A minibinder against UspA, mutant by mutant

The target was the universal stress protein UspA from Oceanospirillaceae: MYNTVLVPVDLAEKGYTDKVIEHALHLLSPGGNLILLTALAGYQMPLVGSFFQPGTFDKAVKQVHQKLVEFVNDELPIDAKDCTIKVVEGKPVESILSVAKESQAQVIVMASHKQSKVGYMMIGSIANKVLSHSDIPVMVVKG

The starting design was an 80-residue helical minibinder: SVFSMSPEDLAAVLFAVDDILIVLVQEFPNDPEVVRLAAEIKALINQVLGSTDPEFNRRKLRKIIKKAKKFSKRVRKLEQ

The predicted pose of the binder on its target:
């Protein structure tokens, strides 16, 4: 069992998040810290900023955090108040590894995001890169 | 510039723009101007993504930029 478990969450692909959280909860010690992390890579592209007025991006980040809180409370077997919810701006793999280090996470539990045409799950590019670069155990939950 | 990007890079930028619209519309779901502008921008994005005509795309991109600035101005006003 682990005192700190990191779960990357993709709000665009929520279909397996409940299974991922179930596995993460089995690994979590009583009174442990569950960290849910979303990385917002697209918002940092310089040209995206040229479409909007200044300050619009910061507002969108705050709204993503609120949407994650709502998602946790409405659809997951946990309450948002009983876990740590983080939204960061950055590339997904780098953000996952950086938050894992900063929080002293002991395991990363994440979704595969892909199923192959031959009937078994393929590891998505983000999960594969996290597996390749992580200094801690990584559990990949296939849907 | 968005006017000289590869189709793959342009699509990534336009998907990110749409994601911002989706997130912010949910803050003001009952404001007719916010809802209308987001729908109009989404429609223009889809037209650009479905086209290989550079001049058509340039005209639509100019409209997207104009409407997205109007959208963000409306959102800022509603927060006050």
């Amino acid at each position: 069992m682990y005192n700190t478990v990191l779960v990357p969450v993709d709000l665009a692909e929520k279909g397996y998040t409940d299974k991922v959280i179930e596995h993460a909860l089995h690994l979590l010690s009583p009174g442990g810290n569950l960290i849910l992390l979303t990385a917002l890579a697209g918002y940092q592209m310089p040209l995206v900023g040229s479409f909007f007025q200044p300050g619009t991006f910061d507002k969108a980040v705050k709204q993503v955090h609120q949407k994650l809180v709502e998602f946790v409370n409405d659809e997951l077997p946990i309450d948002a108040k009983d876990c740590t919810i983080k939204v960061v701006e950055g590339k997904p793999v780098e953000s996952i590894l950086s938050v894992a280090k900063e929080s002293q996470a002991q395991v990363i539990v994440m979704a595969s995001h892909k199923q192959s045409k031959v009937g078994y799950m393929m590891i998505g590019s983000i999960a594969n890169k996290v597996l390749s670069h992580s200094d801690i155990p990584v559990m990949v939950v296939k849907g | 510039s968005v006017f000289s990007m590869s189709p793959e890079d342009l699509a990534a930028v336009l998907f990110a723009v749409d994601d911002i619209l989706i997130v912010l519309v949910q803050e003001f779901p009952n404001d007719p101007e916010v809802v209308r502008l987001a729908a109009e921008i989404k429609a223009l994005i889809n037209q650009v993504l479905g086209s290989t005509d550079p001049e058509f795309n340039r005209r639509k991109l100019r409209k997207i930029i104009k409407k997205a600035k109007k959208f963000s101005k409306r959102v800022r006003k509603l927060e006050q």

The site on the target combined a hydrophobic loop, bearing M45, L47, V48, F51 and F52, with a helix presenting T56, K59, A60, Q63, V64 and K67. The binder's first helix lay across both, and its third helix met the target mainly around F51, F52 and K59.

All structures and effects here came from comparing computed predictions, and none was measured. Each mutant was made from, and judged against, the best design up to that point, called the reference.

The A68L mutant was set against the starting design, and its predicted binding was far superior. On the binder's third helix, alanine had touched target F51 and F52, and leucine kept both partners, probably filling the space beside their rings more fully. The binder also shifted: its D9 reached target M45 and its A12 reached target A41, while its V13 traded target F51 for L47 and its N-terminal loop lost some contact. The benefit may therefore have extended beyond local packing. A68L became the reference.

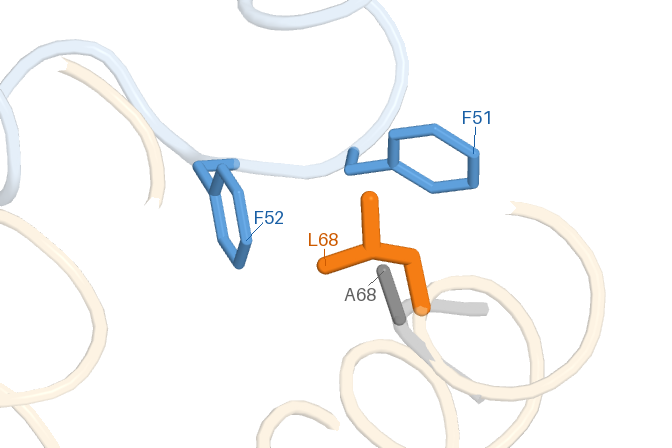
A68L beside target F51 and F52, with the old binder laid onto the new pose, the old side chain gray, the new one orange and target residues blue. In every panel, a dashed line is a polar contact in that particular model; the description keeps to bonds found in a majority of the models.

The bottom line on F71L was poorer predicted binding. Binder F71, also on the third helix, had rested against target F52, which the smaller leucine only grazed, and binder L24 lost touch with target T56. A new hydrogen bond from binder S72 to the backbone of target F51 apparently did not make up for the looser packing. The reference was unchanged.

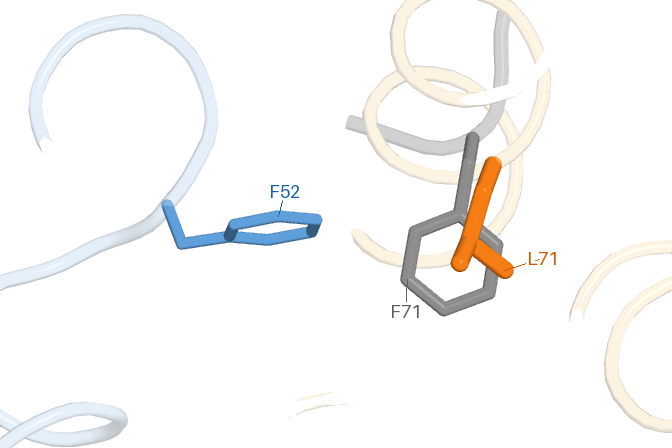
F71L on the binder, shown with target F52.

Next came I20L, and the prediction was enhanced binding. On the first helix, isoleucine had sat among target F52, T56 and F57. Leucine kept these and added target A60. The two side chains are the same size, but leucine branches farther from the backbone, which may have suited both this hollow and the binder's helix. Nearby, target F52 gained binder L21 as a partner and lost binder F71. I20L joined A68L in the reference.

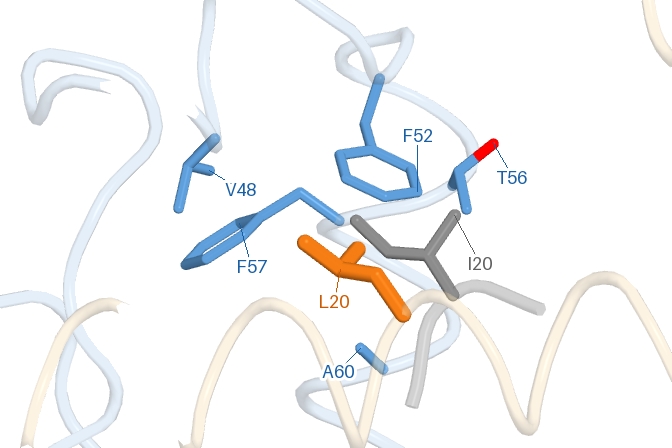
I20L among target V48, F52, T56, F57 and A60.

With L68Y/S72R applied, binding was expected to be greatly reduced. Binder L68 had lain against target F51 and F52, with binder S72, a helical turn away, also against F51. The mutant could not be placed reliably on the target, so its contacts were unknown. Two larger, polar side chains may have crowded the aromatic loop, but the comparison did not separate their effects. Neither was kept.

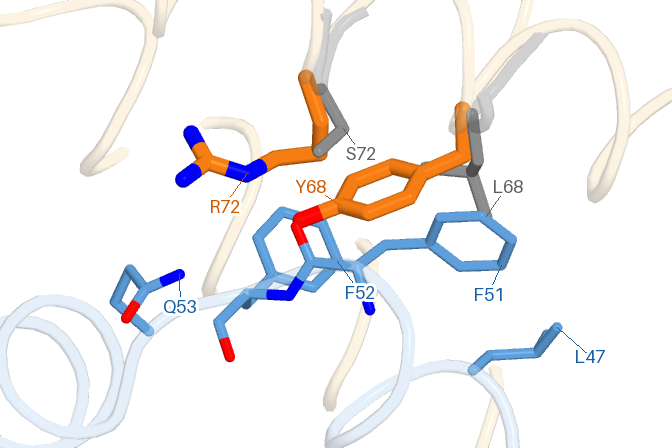
L68Y/S72R laid onto the earlier design's pose, near target L47, F51, F52 and Q53.

By the model's reckoning, A12M/V23I was a much weaker binder than the reference. Both first-helix positions gained partners: binder M12 added target P92 to A41, and binder I23 added target Q63 to T56, K59 and A60. Between them, however, binder F15 left target A12, binder L20 left target A60, and binder D19 lost its salt bridge to target K67. Extra bulk at either position may have propped the helix away from the surface. The pair was dropped.

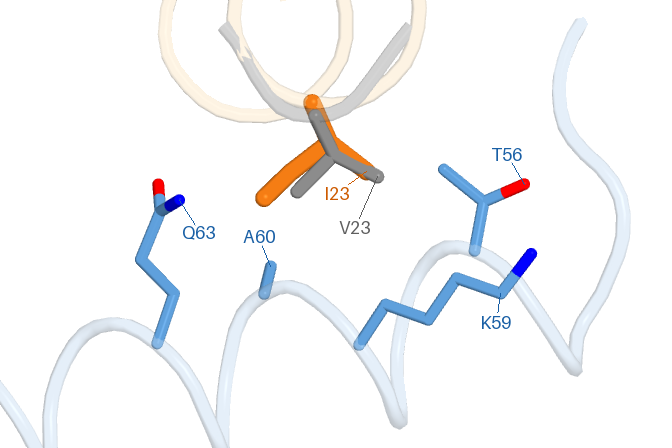
V23I with target T56, K59, A60 and Q63.

When L14W was compared with the reference, their predicted binding was about the same. Neither leucine nor tryptophan at this first-helix position made lasting contact with the target, which may explain why so large a ring was tolerated. Elsewhere, binder V13 and F71 picked up target V48 and F52, respectively, while the salt bridge from binder D19 disappeared. Leucine stayed.

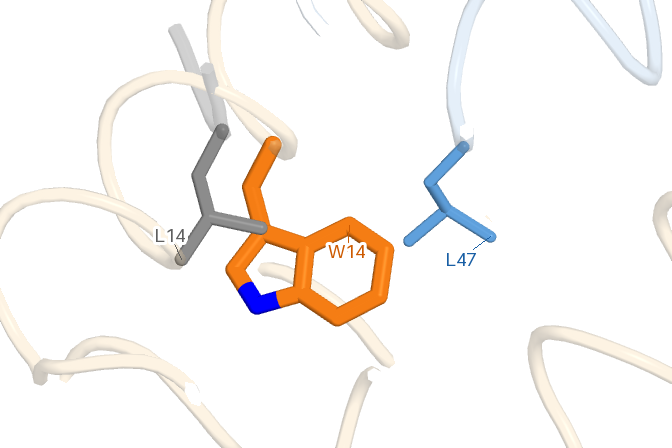
L14W, with target L47 drawn alongside.

For E8M/L20F, the verdict was far poorer predicted binding. Binder E8, early in the first helix, had hydrogen-bonded to target S125, and binder L20 had nestled among target F52, T56, F57 and A60. No dependable arrangement emerged for the mutant. Methionine gave up the carboxylate, and a rigid phenyl ring may have overfilled the space that held leucine, but either mutation could have been responsible. The reference stood.

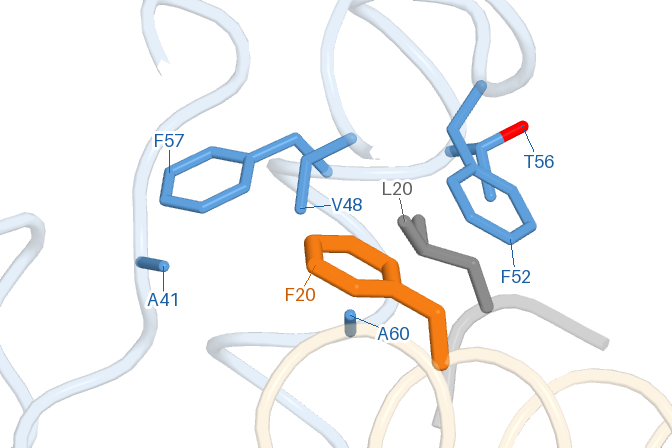
L20F among target A41, V48, F52, T56, F57 and A60.

F15K was examined, and the predicted call was reduced binding. The phenylalanine on the binder's first helix had covered target A12, whereas lysine found no consistent partner. The salt bridge between binder D19 and target K67 was also lost. A flexible, charged side chain was probably a poor substitute for a ring on this nonpolar patch, and F15 was retained.

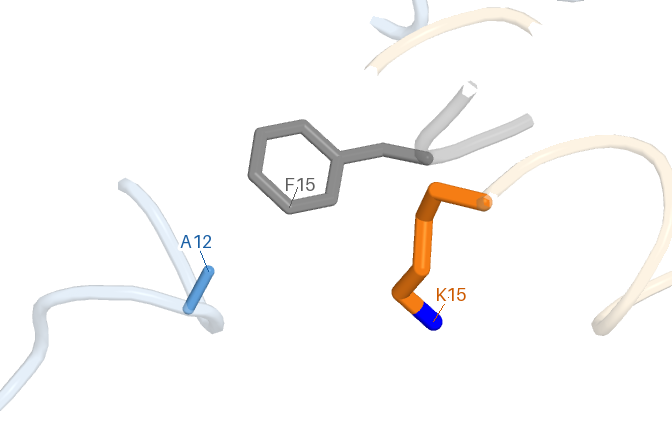
F15K on the binder beside target A12.

With L68F in place, modelled binding fell sharply. Leucine had fitted against target F51 and F52, but with phenylalanine the binder's position became uncertain. Aromatic rings often pack well together, provided there is room for a suitable geometry. Since leucine had also outperformed alanine, the likely preference here was for an intermediate size and a nonplanar shape. L68 remained.

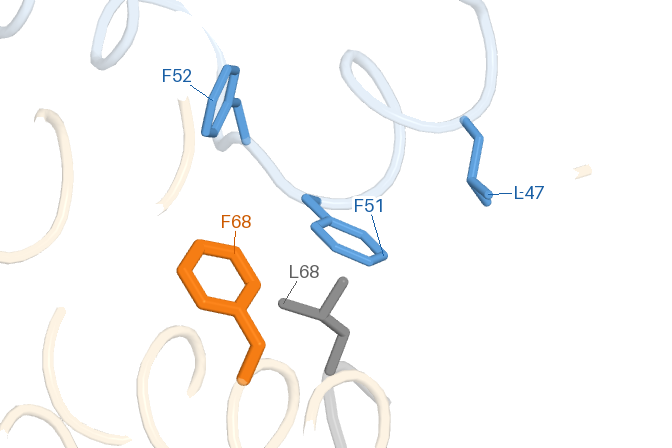
L68F next to target L47, F51 and F52.

The model rated L20W/I22D a far weaker binder than the reference. Binder L20 had occupied the hollow between the target's loop and helix, while binder I22 had only brushed target Q63 and K67. The mutant gave no trustworthy complex. Tryptophan may have been too large, and aspartate, a poor helix former, may have unsettled the first helix. Their contributions could not be told apart, and both were discarded.

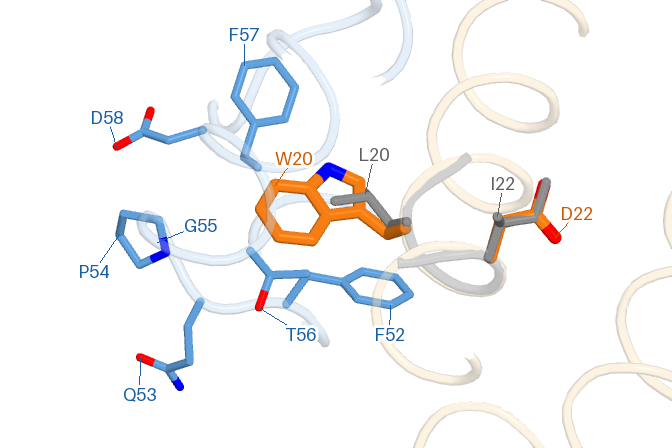
L20W/I22D laid onto the earlier design's pose, with the target stretch from F52 to D58.

L14K was weighed against the reference, and its computed binding was far inferior. Binder L14 had no regular partner on the target, yet the lysine mutant could not be positioned with confidence, so direct contacts did not explain the result. Given that tryptophan was tolerated, one inference was that this position needed hydrophobic character, perhaps to support the binder's own fold. The mutation was not kept.

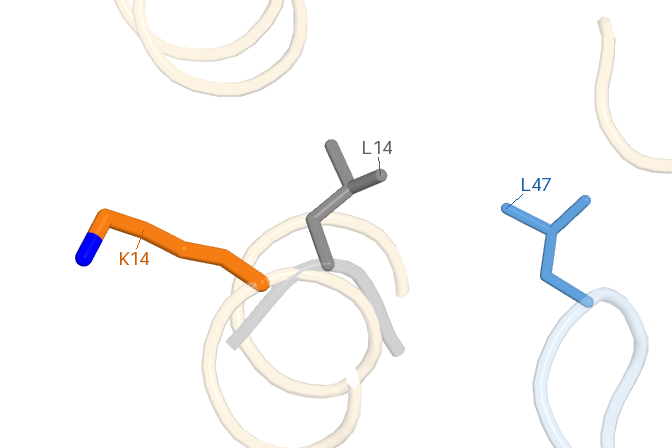
L14K laid onto the earlier design's pose, with target L47.

The upshot of L49D was much poorer predicted binding. L49 sat on the binder's second helix without persistent target contact, and the aspartate mutant had no well-defined placement. Again the contacts offered no explanation. A short, charged side chain may have weakened that helix or its packing against the others. The reference kept L49.

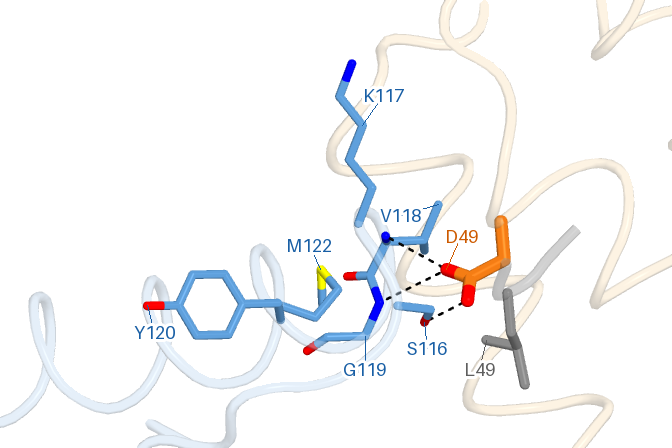
L49D with target S116, K117, V118, G119, Y120 and M122.

On E8I/D19I, the model's call was enhanced binding. At binder position 8, the hydrogen bond to target S125 gave way to packing against target P92, S125, I126 and K129. At position 19, the salt bridge to target K67 gave way to packing against target A60, V64 and K67. Binder F15 also gained target L11 and L40. Lysine has a long hydrocarbon stem, so both patches plausibly offered enough nonpolar surface to favor isoleucine over an acid. Neither mutation was tested alone, and they entered the reference together.

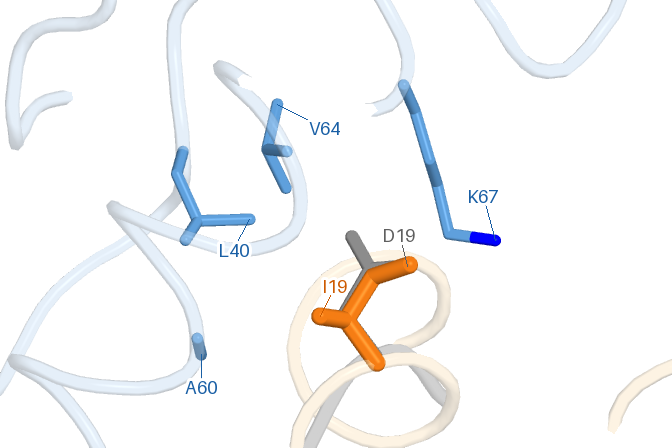
D19I facing target L40, A60, V64 and K67.

Once S1F was applied, binding was predicted to be greatly reduced. The serine at the binder's N-terminus had just skimmed target P46, and phenylalanine settled on no target residue. Binder M5 lost target P46 and binder I8 lost target P92 and S125, although binder S72 gained a hydrogen bond to the backbone of target F51. The ring may have disturbed how this end of the binder sat. Serine was retained.

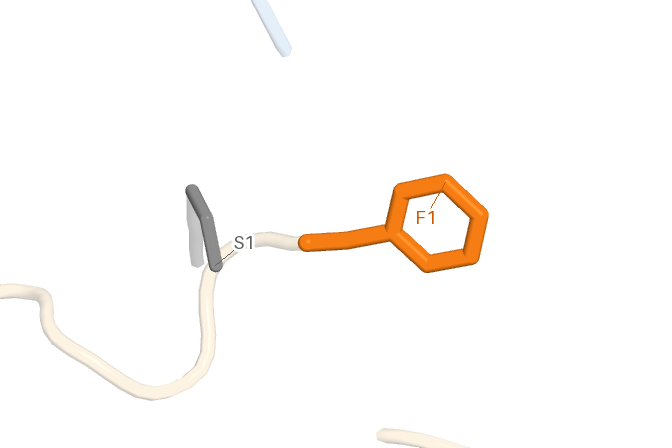
S1F with the old binder laid onto the new pose and no target residue close enough to be drawn.

As the model judged it, L68K bound far more weakly than the reference. Leucine, by then touching target L47, F51 and F52, was replaced by a lysine that lay along target S50 and F51 and hydrogen-bonded to the S50 backbone. Binder F15, V17 and L20 also lost some packing, while binder V13 and L49 gained some. The new polar bond probably could not repay the loss of hydrophobic contact or the cost of a charge beside this loop. L68 stayed.

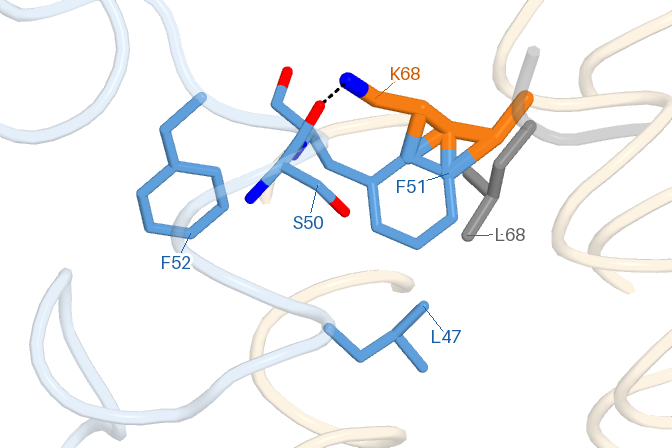
L68K beside target L47, S50, F51 and F52.

Set against the reference, I22T/Q26H was essentially indistinguishable in predicted binding. On the first helix, threonine at position 22 made only glancing contact with target Q63, as isoleucine had. Histidine at position 26 barely reached that residue, to which glutamine had hydrogen-bonded, and binder I19 lost target K67. These interactions seemed to contribute little, although opposing effects could have cancelled. The pair was not carried forward.

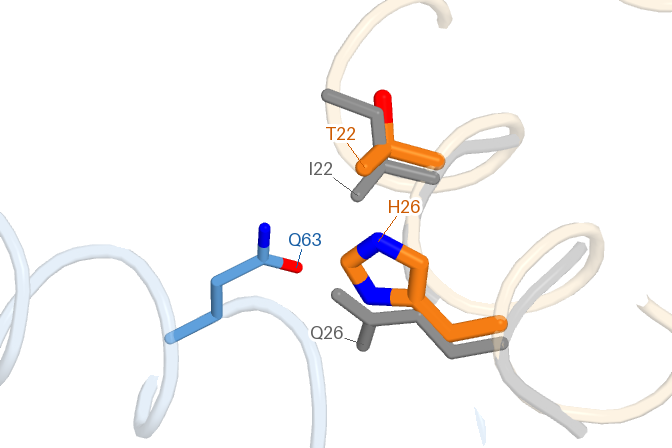
I22T/Q26H near target Q63.

The best design overall was E8I/D19I/I20L/A68L, predicted to bind far better than the start: SVFSMSPIDLAAVLFAVDILLIVLVQEFPNDPEVVRLAAEIKALINQVLGSTDPEFNRRKLRKIIKKLKKFSKRVRKLEQ

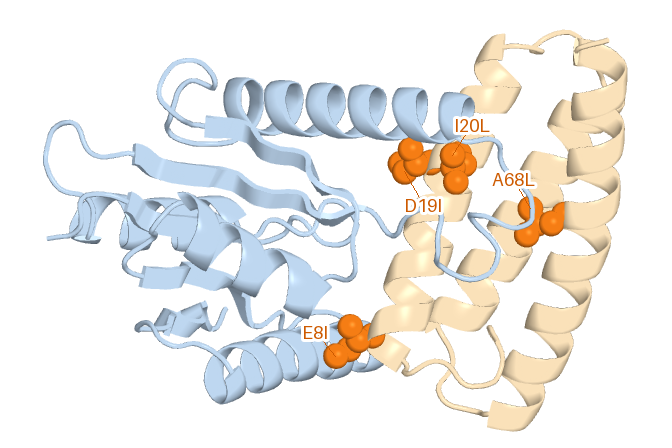
The whole final complex, with the target pale blue, the binder pale orange and the side chains that differ from the start as orange spheres.

Taken together, the predictions favored a long hydrophobic face on the binder's first helix. Leucine suited position 20, against target V48, F52, T56, F57 and A60. Phenylalanine was preferred to lysine at 15, where it finally covered target L11, A12 and L40. Isoleucines at 8 and 19 were favored as a pair over acids, one by target P92 and I126 and the other by target A60 and V64. On the third helix, position 68 called for a medium aliphatic side chain against target L47, F51 and F52, with leucine far ahead of alanine, phenylalanine and lysine, and phenylalanine was preferred to leucine at 71. Salt bridges from binder D9 to target K91 and binder E27 to target K59 flanked this surface, though their value was untested.

The predictions disfavored charge at binder positions 14, 15, 49 and 68, even where the original residue had no firm hold on the target, and phenylalanine at the N-terminus. Mutants with aromatic rings at 20, or added bulk at 12 and 23, also fared badly, although those mutations came only in pairs. Positions 22 and 26 tolerated a joint polar substitution. Above all, the predictions favored nonpolar side chains sized to the space the target offered.